# Fitting a minibinder to a Vibrio acetyltransferase

The site on N-alpha-acetyltransferase 60 from Vibrio poses a mixed chemical problem. Aromatic rings and methionines offer nonpolar surface, but they lie among charged side chains and backbone groups that need polar partners. A binder has to cover the former without stranding the latter.

Target sequence: MYIQLASVGDLDAFFIHVQNQFDDNGMNGSPLFMPNNRGTARVNDSMRFNYEYGIGTCYSDIGWRRVWLAKDDHGKVMGDAVLKRDELETSSHRVWLGMGVARECRGCGVGTALLKTVIDYARRSSKIKWLDLEVLADNSSAIHLYQNQGFDIVCKLEDKYRIDGESISEYLMTKHVDDVFVDRAHQTK

Starting 64-residue binder: MSIRFRGFDSNPPDSIDGLIYEALASAQMAKGRSDDPDEKARLEAILEALQRLLQEHIEERARR

Computed backbone of the complex, before any changes:
């Protein structure tokens, strides 16, 4: 397994992987992780345009997005992590985090490796000071993953969604990212 | 393991944000394919104008 920053040429494989995850939302042994009724989450053209533009931008641009892909030795996508800059300039020191691991690849440390990669990127950026995310309250494995990497729950929105008639709560989680002295290989860029 | 995609969200259908992102993506792709320096420069100017328009739109929404 190896992790790489996605290029525009990787986006087709990324969206296939994302649609496969959406198909598992609350099904096939996966918890609910998207606020959609089962079987209804879809990758659409709007998502594609956001990433086709955003992945090629500078951090100073509205719409900035970055995607990391975890791949097996054959180049098959095992998981992803996404950062999206806050769209308000006054909040441009904050980014939103999203992640997903393919059902068949869970329990193998893929999520931990992706999350560590993204945290390290944010620490080295000097521009990103906070990582923010939303997670459905019943997704205990994801919550534990984030807590083990230093995210804190800052609020719970009870009964935020009704998914297939079921009341689902949500956590907002955040992590402060300090500027740290980087090792000599990454000093001052 | 399974995570909410806040950073992976889409724009509402027919939204101003969505239309501007579509134009941005198309212009960026056209610029990447072009071999004509004059065409590239005009596409860069279009990208800058669309970026300003998107920023103004987002800021106006935040003031409501």
């Amino acid at each position: 397994m190896y992790i790489q920053l996605a290029s525009v040429g990787d986006l087709d494989a990324f969206f296939i992987h994302v649609q496969n995850q959406f198909d598992d939302n609350g099904m096939n042994g996966s918890p609910l992780f998207m606020p959609n009724n089962r079987g209804t989450a879809r990758v659409n053209d709007s998502m594609r345009f956001n990433y086709e533009y955003g992945i090629g931008t500078c951090y100073s641009d509205i719409g900035w997005r970055r995607v990391w892909l975890a791949k097996d030795d054959h180049g098959k996508v095992m998981g992803d992590a996404v950062l999206k800059r806050d769209e308000l300039e006054t909040s441009s020191h904050r980014v939103w985090l999203g992640m997903g691991v393919a059902r068949e690849c869970r329990g193998c440390g893929v999520g931990t490796a992706l999350l560590k990669t993204v945290i390290d990127y944010a620490r080295r950026s000097s521009k990103i000071k906070w990582l923010d995310l939303e997670v459905l309250a019943d997704n205990s494995s994801a919550i534990h993953l984030y807590q083990n990497q230093g995210f804190d729950i800052v609020c719970k929105l009870e009964d935020k969604y009704r998914i297939d008639g079921e009341s689902i709560s949500e956590y907002l989680m955040t992590k402060h990212v300090d500027d740290v002295f980087v090792d000599r290989a990454h000093q001052t860029k | 393991m399974s995570i909410r995609f806040r950073g992976f969200d889409s724009n509402p259908p027919d939204s101003i944000d969505g239309l501007i992102y579509e134009a941005l993506a198309s212009a960026q792709m056209a610029k990447g394919r072009s071999d004509d320096p004059d065409e590239k420069a005009r596409l860069e100017a279009i990208l800058e104008a669309l970026q300003r328009l998107l920023q103004e739109h987002i800021e106006e929404r935040a003031r409501r």

The binder meets this surface with an N-terminal loop and two helices. All structures here are modelled, and each effect comes from a computed assessment of the interface, not a measurement. Every design is compared with the parent sequence, the best one so far. Replacements always refer to the binder.

## Helix 1 and the N-terminal loop

Met29Arg replaces a helix 1 residue that only grazes target Glu52. The result is a predicted gain, and Arg29 enters the parent sequence. It forms a salt bridge with Glu52, a likely source of the benefit, although contacts in the binder's loop also rearrange.

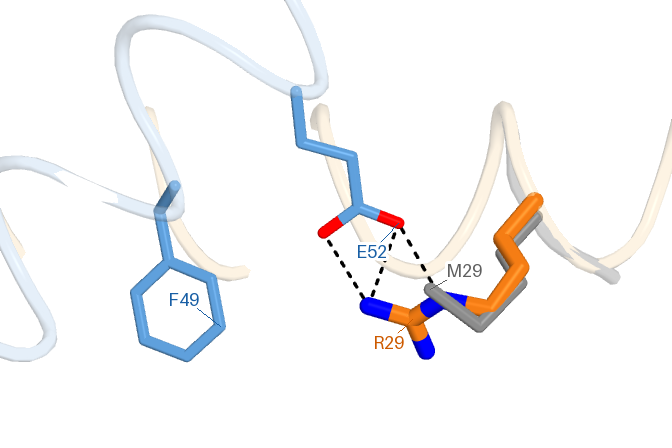
Met29Arg beside target Phe49 and Glu52, with the old side chain gray, the new one orange and target residues blue. In every panel, a dashed line is a polar contact in that particular model; the text counts only contacts that most of the models share.

Arg4Glu and Tyr21Trp come together. Loop residue Arg4 lies against target Phe33 and Met34, and Tyr21 of helix 1 against target Asn50, Tyr53 and Gly63. The pair is predicted to be deleterious. Glu4 pairs with target Arg106 and Trp21 hydrogen-bonds to Asn50, but the pose shifts and binder Met1 loses its backbone bond to target Val101. The new bonds may not repay that displacement.

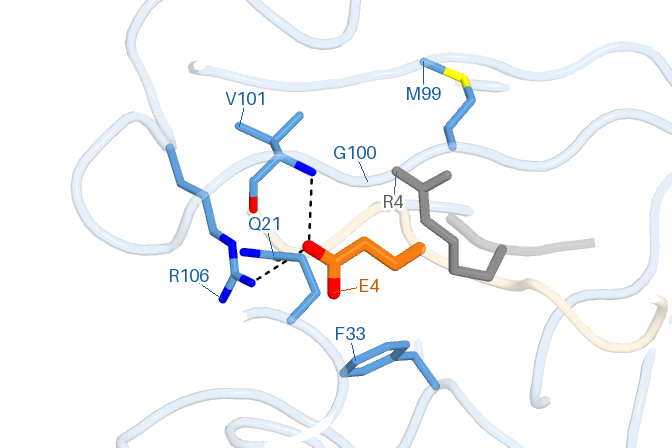
Arg4Glu near target Gln21, Phe33, Met99 and Arg106, with the old binder overlaid on the new pose.

Glu22Asp shortens a helix 1 side chain resting on target Phe49. A large predicted loss follows. Asp22 still touches the ring, so local contacts explain little. Aspartate's poor helix propensity may matter, and the distant binder Met1 also loses contacts.

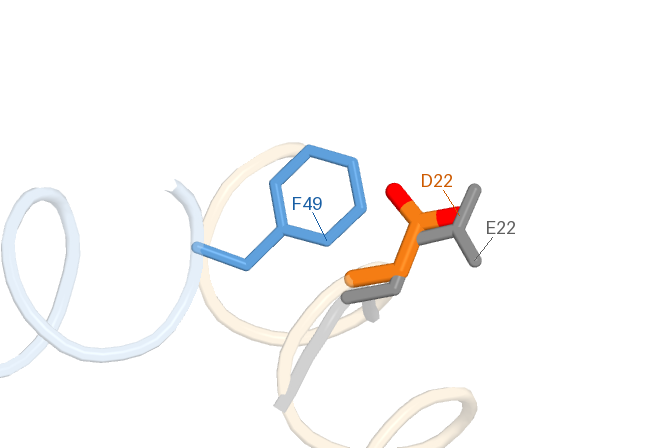
Glu22Asp beside target Phe49.

## Helix 2 and the rest of the binding face

One design combines Arg4Leu, Gln51Glu and Ile58Asp. Arg4 touches target Phe33 and Met34. In helix 2, Gln51 hydrogen-bonds to target Tyr53, and Ile58 lies against target Ile62 and Glu87. The predicted loss is large, and the model finds no reliable binding arrangement. New carboxylates near target Asp61 and Glu87 could be repelled, but no single replacement can be blamed.

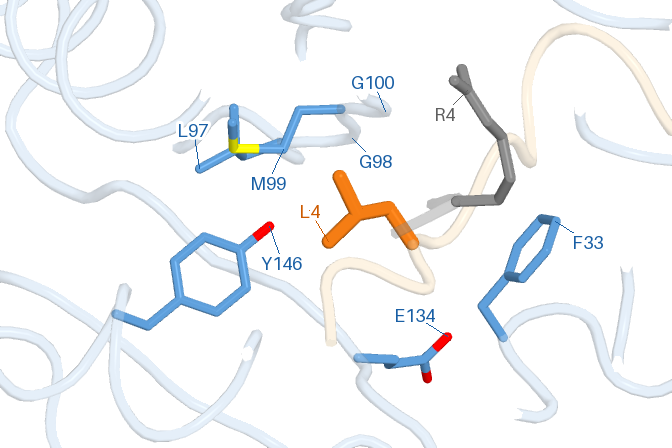
Arg4Leu overlaid on the earlier pose, near target Phe33, Met99 and Glu134.

Arg29Lys alters the salt bridge partner of target Glu52, while Leu47Phe enlarges a helix 2 residue at the fringe of target Tyr53. Together they are predicted to be deleterious. Phe47 settles against Tyr53, but Lys29 hardly reaches Glu52. Keeping the charge does not keep the bridge here, though either replacement could carry the cost.

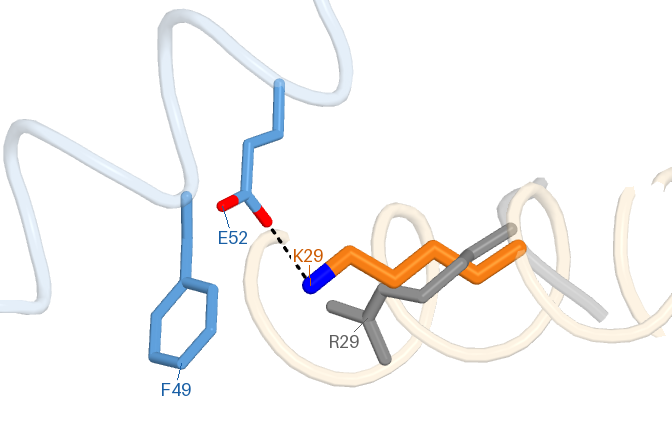
Arg29Lys beside target Phe49 and Glu52.

Ser2Leu is paired with Gln51Arg. In the loop, Ser2 touches target Phe33 and hydrogen-bonds to target Gln21, Arg106 and Asn139; Gln51 bonds to target Tyr53. This combination is predicted to be beneficial, and both replacements are kept. Leu2 trades its side-chain hydrogen bonds for broader packing on target Gln21, Phe33, Gly100, Val101 and Arg106. Arg51 retains the Tyr53 bond, packs on target Ile62 and forms a salt bridge with target Asp61. Either added burial or charge pairing could account for the gain.

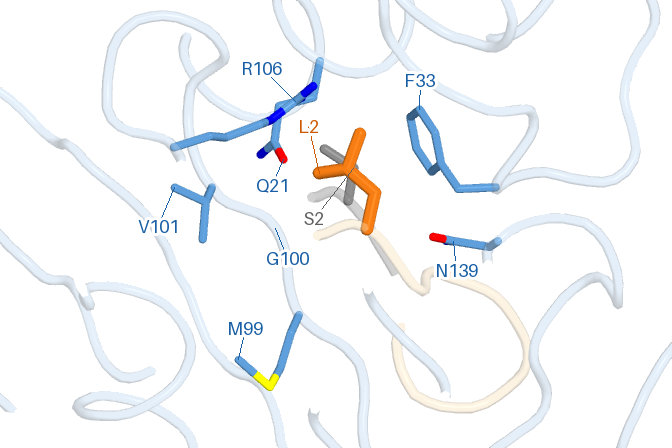
Ser2Leu among target Gln21, Phe33, Gly100, Val101 and Arg106.

## Around target Met47 and Phe49

Ser10Met enlarges a loop residue in contact with target Met47. It gives a predicted loss. Met10 touches the same partner and finds no other, while binder residues 2 to 4 exchange contacts. The cause is unclear.

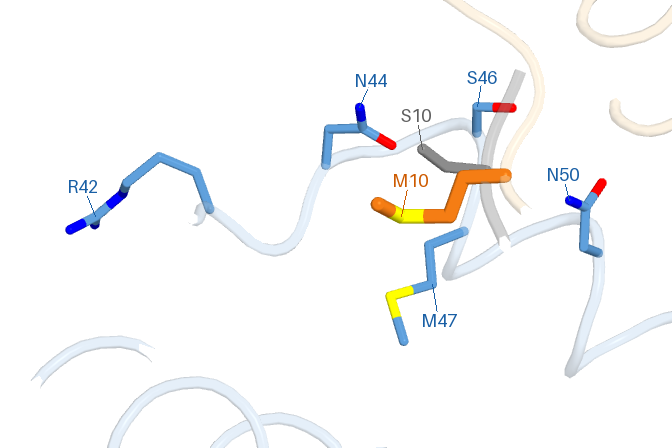
Ser10Met near target Ser46, Met47 and Asn50.

Glu22Lys reverses the charge lying over target Phe49. The outcome is a predicted gain, and the parent sequence takes Lys22. Packing on Phe49 persists without any new salt bridge, so the contacts offer no clear reason. Lysine's long, helix-compatible side chain may suit an aromatic surface near target Glu52, which would also fit aspartate's poor showing.

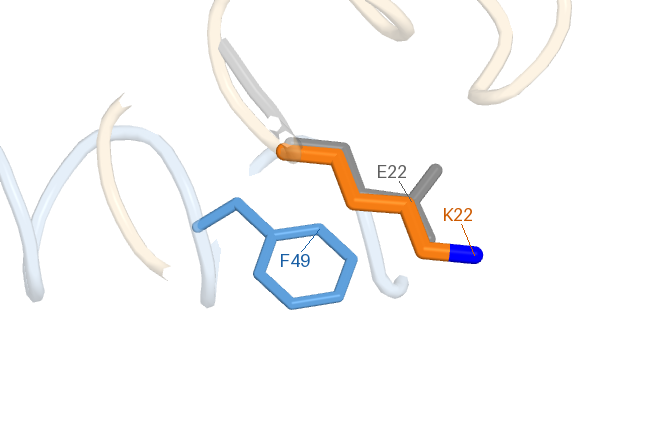
Glu22Lys beside target Phe49.

## Target Glu52 and the binder's loop

Leu2Phe and Arg29Ile change a residue packed on target Gln21, Phe33 and Gly100, and the one paired with target Glu52. The design is predicted to be deleterious. Phe2 trades Gly100 for target Ser30 and Arg106. Ile29 cannot form the salt bridge, and binder Gln28 loses its hydrogen bond to the Glu52 backbone. These polar losses are plausible causes, but phenylalanine's share is unknown.

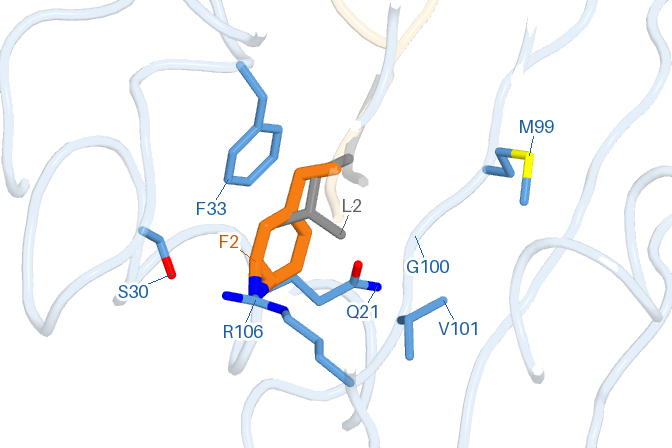
Leu2Phe among target Gln21, Ser30, Phe33 and Arg106.

Arg29Asn changes only the partner of target Glu52. A predicted loss results. The short, neutral amide scarcely meets the glutamate, and binder Gln28 loses its bonds to the backbone of target Glu52 and Tyr53. Arginine probably provides both the charge and the reach to secure this end of the helix.

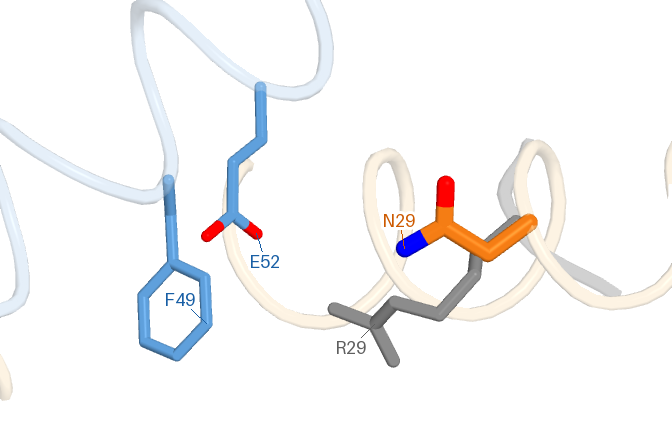
Arg29Asn beside target Phe49 and Glu52.

Arg4Phe, Pro13Asp and Ala62Arg arrive together. Arg4 now contacts target Gln21, Phe33 and Met34 and pairs with target Asp80. Loop residue Pro13 skims target residues 44 to 46, and Ala62 of helix 2 touches target Leu88. The net effect is a predicted loss. Asp13 gains hydrogen bonds but sits near the like-charged target Asp45, and Arg62 pairs with target Glu87. Phe4 packs on target Met34 and Pro35, giving up the Asp80 bridge. That loss and the charge repulsion may outweigh the additions.

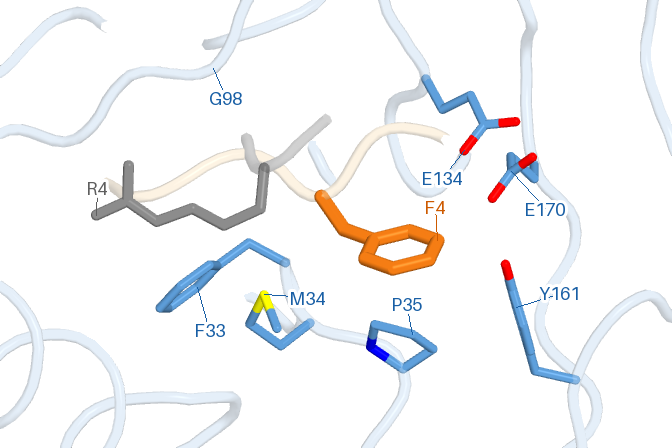
Arg4Phe near target Phe33, Met34 and Pro35.

## Around target Tyr53

Leu24Phe puts a ring where helix 1 packs on target Tyr53. It is predicted to be strongly deleterious, leaving no dependable model of the complex. The rigid ring may crowd this junction or disturb the binder's own packing.

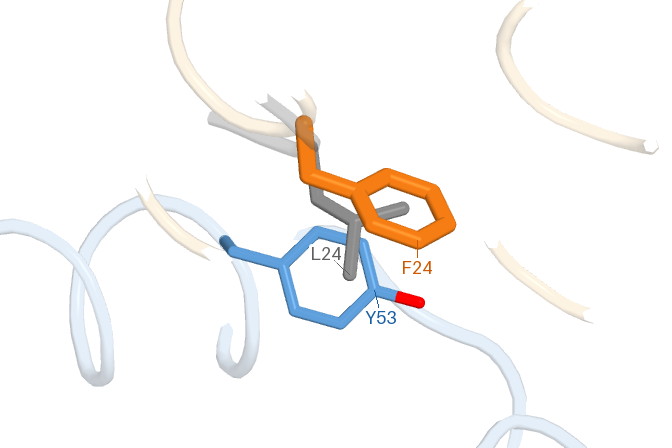
Leu24Phe beside target Tyr53.

Ala25Leu enlarges the neighbouring residue, which touches target Phe49 and Glu52. This brings a predicted loss. Leu25 additionally reaches Tyr53, but hydrogen bonds from binder Tyr21 to target Arg65 and from binder Gln28 to the Glu52 backbone disappear. The extra bulk may prevent the helix from seating closely.

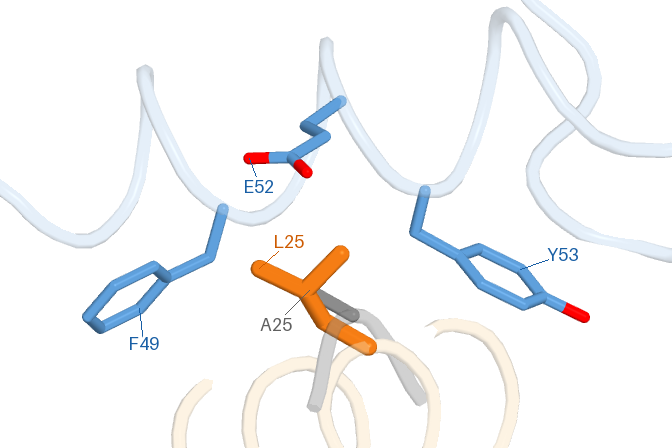
Ala25Leu among target Phe49, Glu52 and Tyr53.

Leu24Val shortens the side chain resting on target Tyr53. The predicted loss is large, and the binder's placement becomes uncertain. Valine has less reach and favors helices less. With both a larger and a smaller residue faring badly, leucine's particular shape seems to matter.

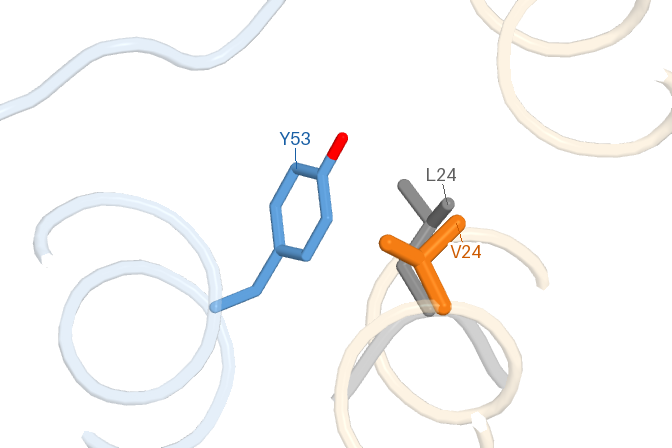
Leu24Val overlaid on the earlier pose, beside target Tyr53.

Leu47Phe, this time alone, replaces the leucine at the fringe of target Tyr53. On this parent sequence it is predicted to be strongly deleterious. Phe47 packs on Tyr53, yet binder Tyr21 loses hydrogen bonds to target Arg65 and Glu87, and binder Gln28 loses one to the Tyr53 backbone. The added ring seems to come at the expense of nearby polar contacts.

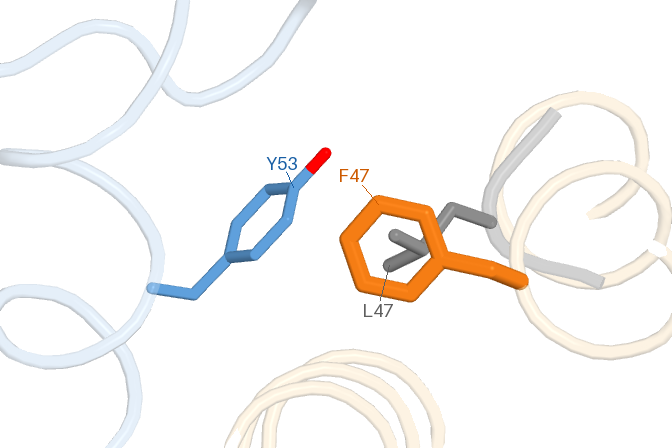
Leu47Phe beside target Tyr53.

## The loop and the end of helix 2

Ser10Met returns with Asn11Leu and Ile58Val. Ser10 now has no consistent target partner, the backbone of Asn11 bonds to target Ser46, and Ile58 touches target Glu87 and Leu88. The combination yields a predicted gain and becomes the parent sequence. Met10 packs on target Met34, Leu11 gives up the Ser46 bond, and Val58 adds contact with target Ile62. Binder Pro13 also meets Ser46, and binder Arg61 pairs with Glu87. Since Ser10Met alone was unfavorable on an earlier parent, its effect may depend on context, and credit cannot be divided among the three.

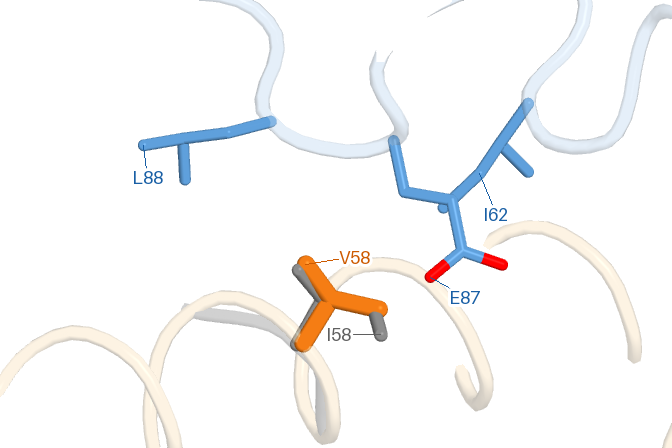
Ile58Val among target Ile62, Glu87 and Leu88.

## What the target wants

The best design overall carries Ser2Leu, Ser10Met, Asn11Leu, Glu22Lys, Met29Arg, Gln51Arg and Ile58Val. It has a confidently modelled interface and a large predicted gain over the start.

Final binder: MLIRFRGFDMLPPDSIDGLIYKALASAQRAKGRSDDPDEKARLEAILEALRRLLQEHVEERARR

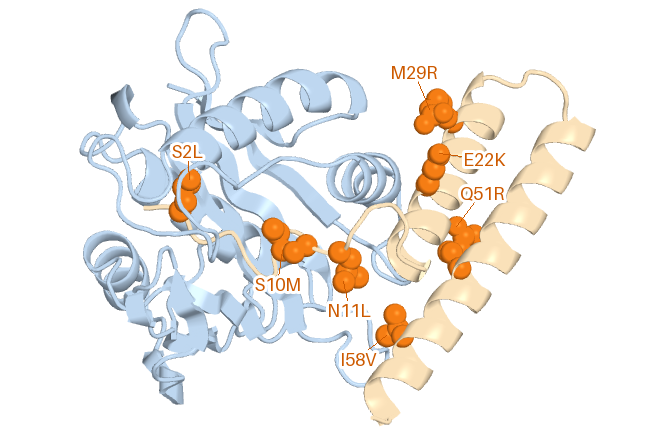
The final complex, with the target pale blue, the binder pale orange and side chains that differ from the start as orange spheres.

The predictions favor a loop that mixes nonpolar and charged residues. Binder Leu2 covers target Phe33, and Arg4 pairs with target Asp80. Several other binder contacts look central, though their positions were never varied: Ile3 bonds to the backbone of target Met99, Phe5 lies on target Met34 and Pro35, and Phe8 fills an aromatic pocket around target Phe14, Phe22 and Tyr51. Arg6 pairs with target Glu134, and Asp9 with target Arg65 and Lys84.

On the helices, the predictions favor lysine at 22 over target Phe49, arginine at 29 for target Glu52, and leucine at 24 and 47 with a small alanine at 25 around target Tyr53. Arg51 beside target Asp61 and Val58 beside target Ile62 also fit, though each is supported only in combination.

They disfavor aspartate at 22, valine at 24, extra bulk around Tyr53 and, less certainly, new acids near the target's acidic residues. Added contact often comes with a predicted loss when the hydrogen bonds of binder Tyr21 and Gln28 give way.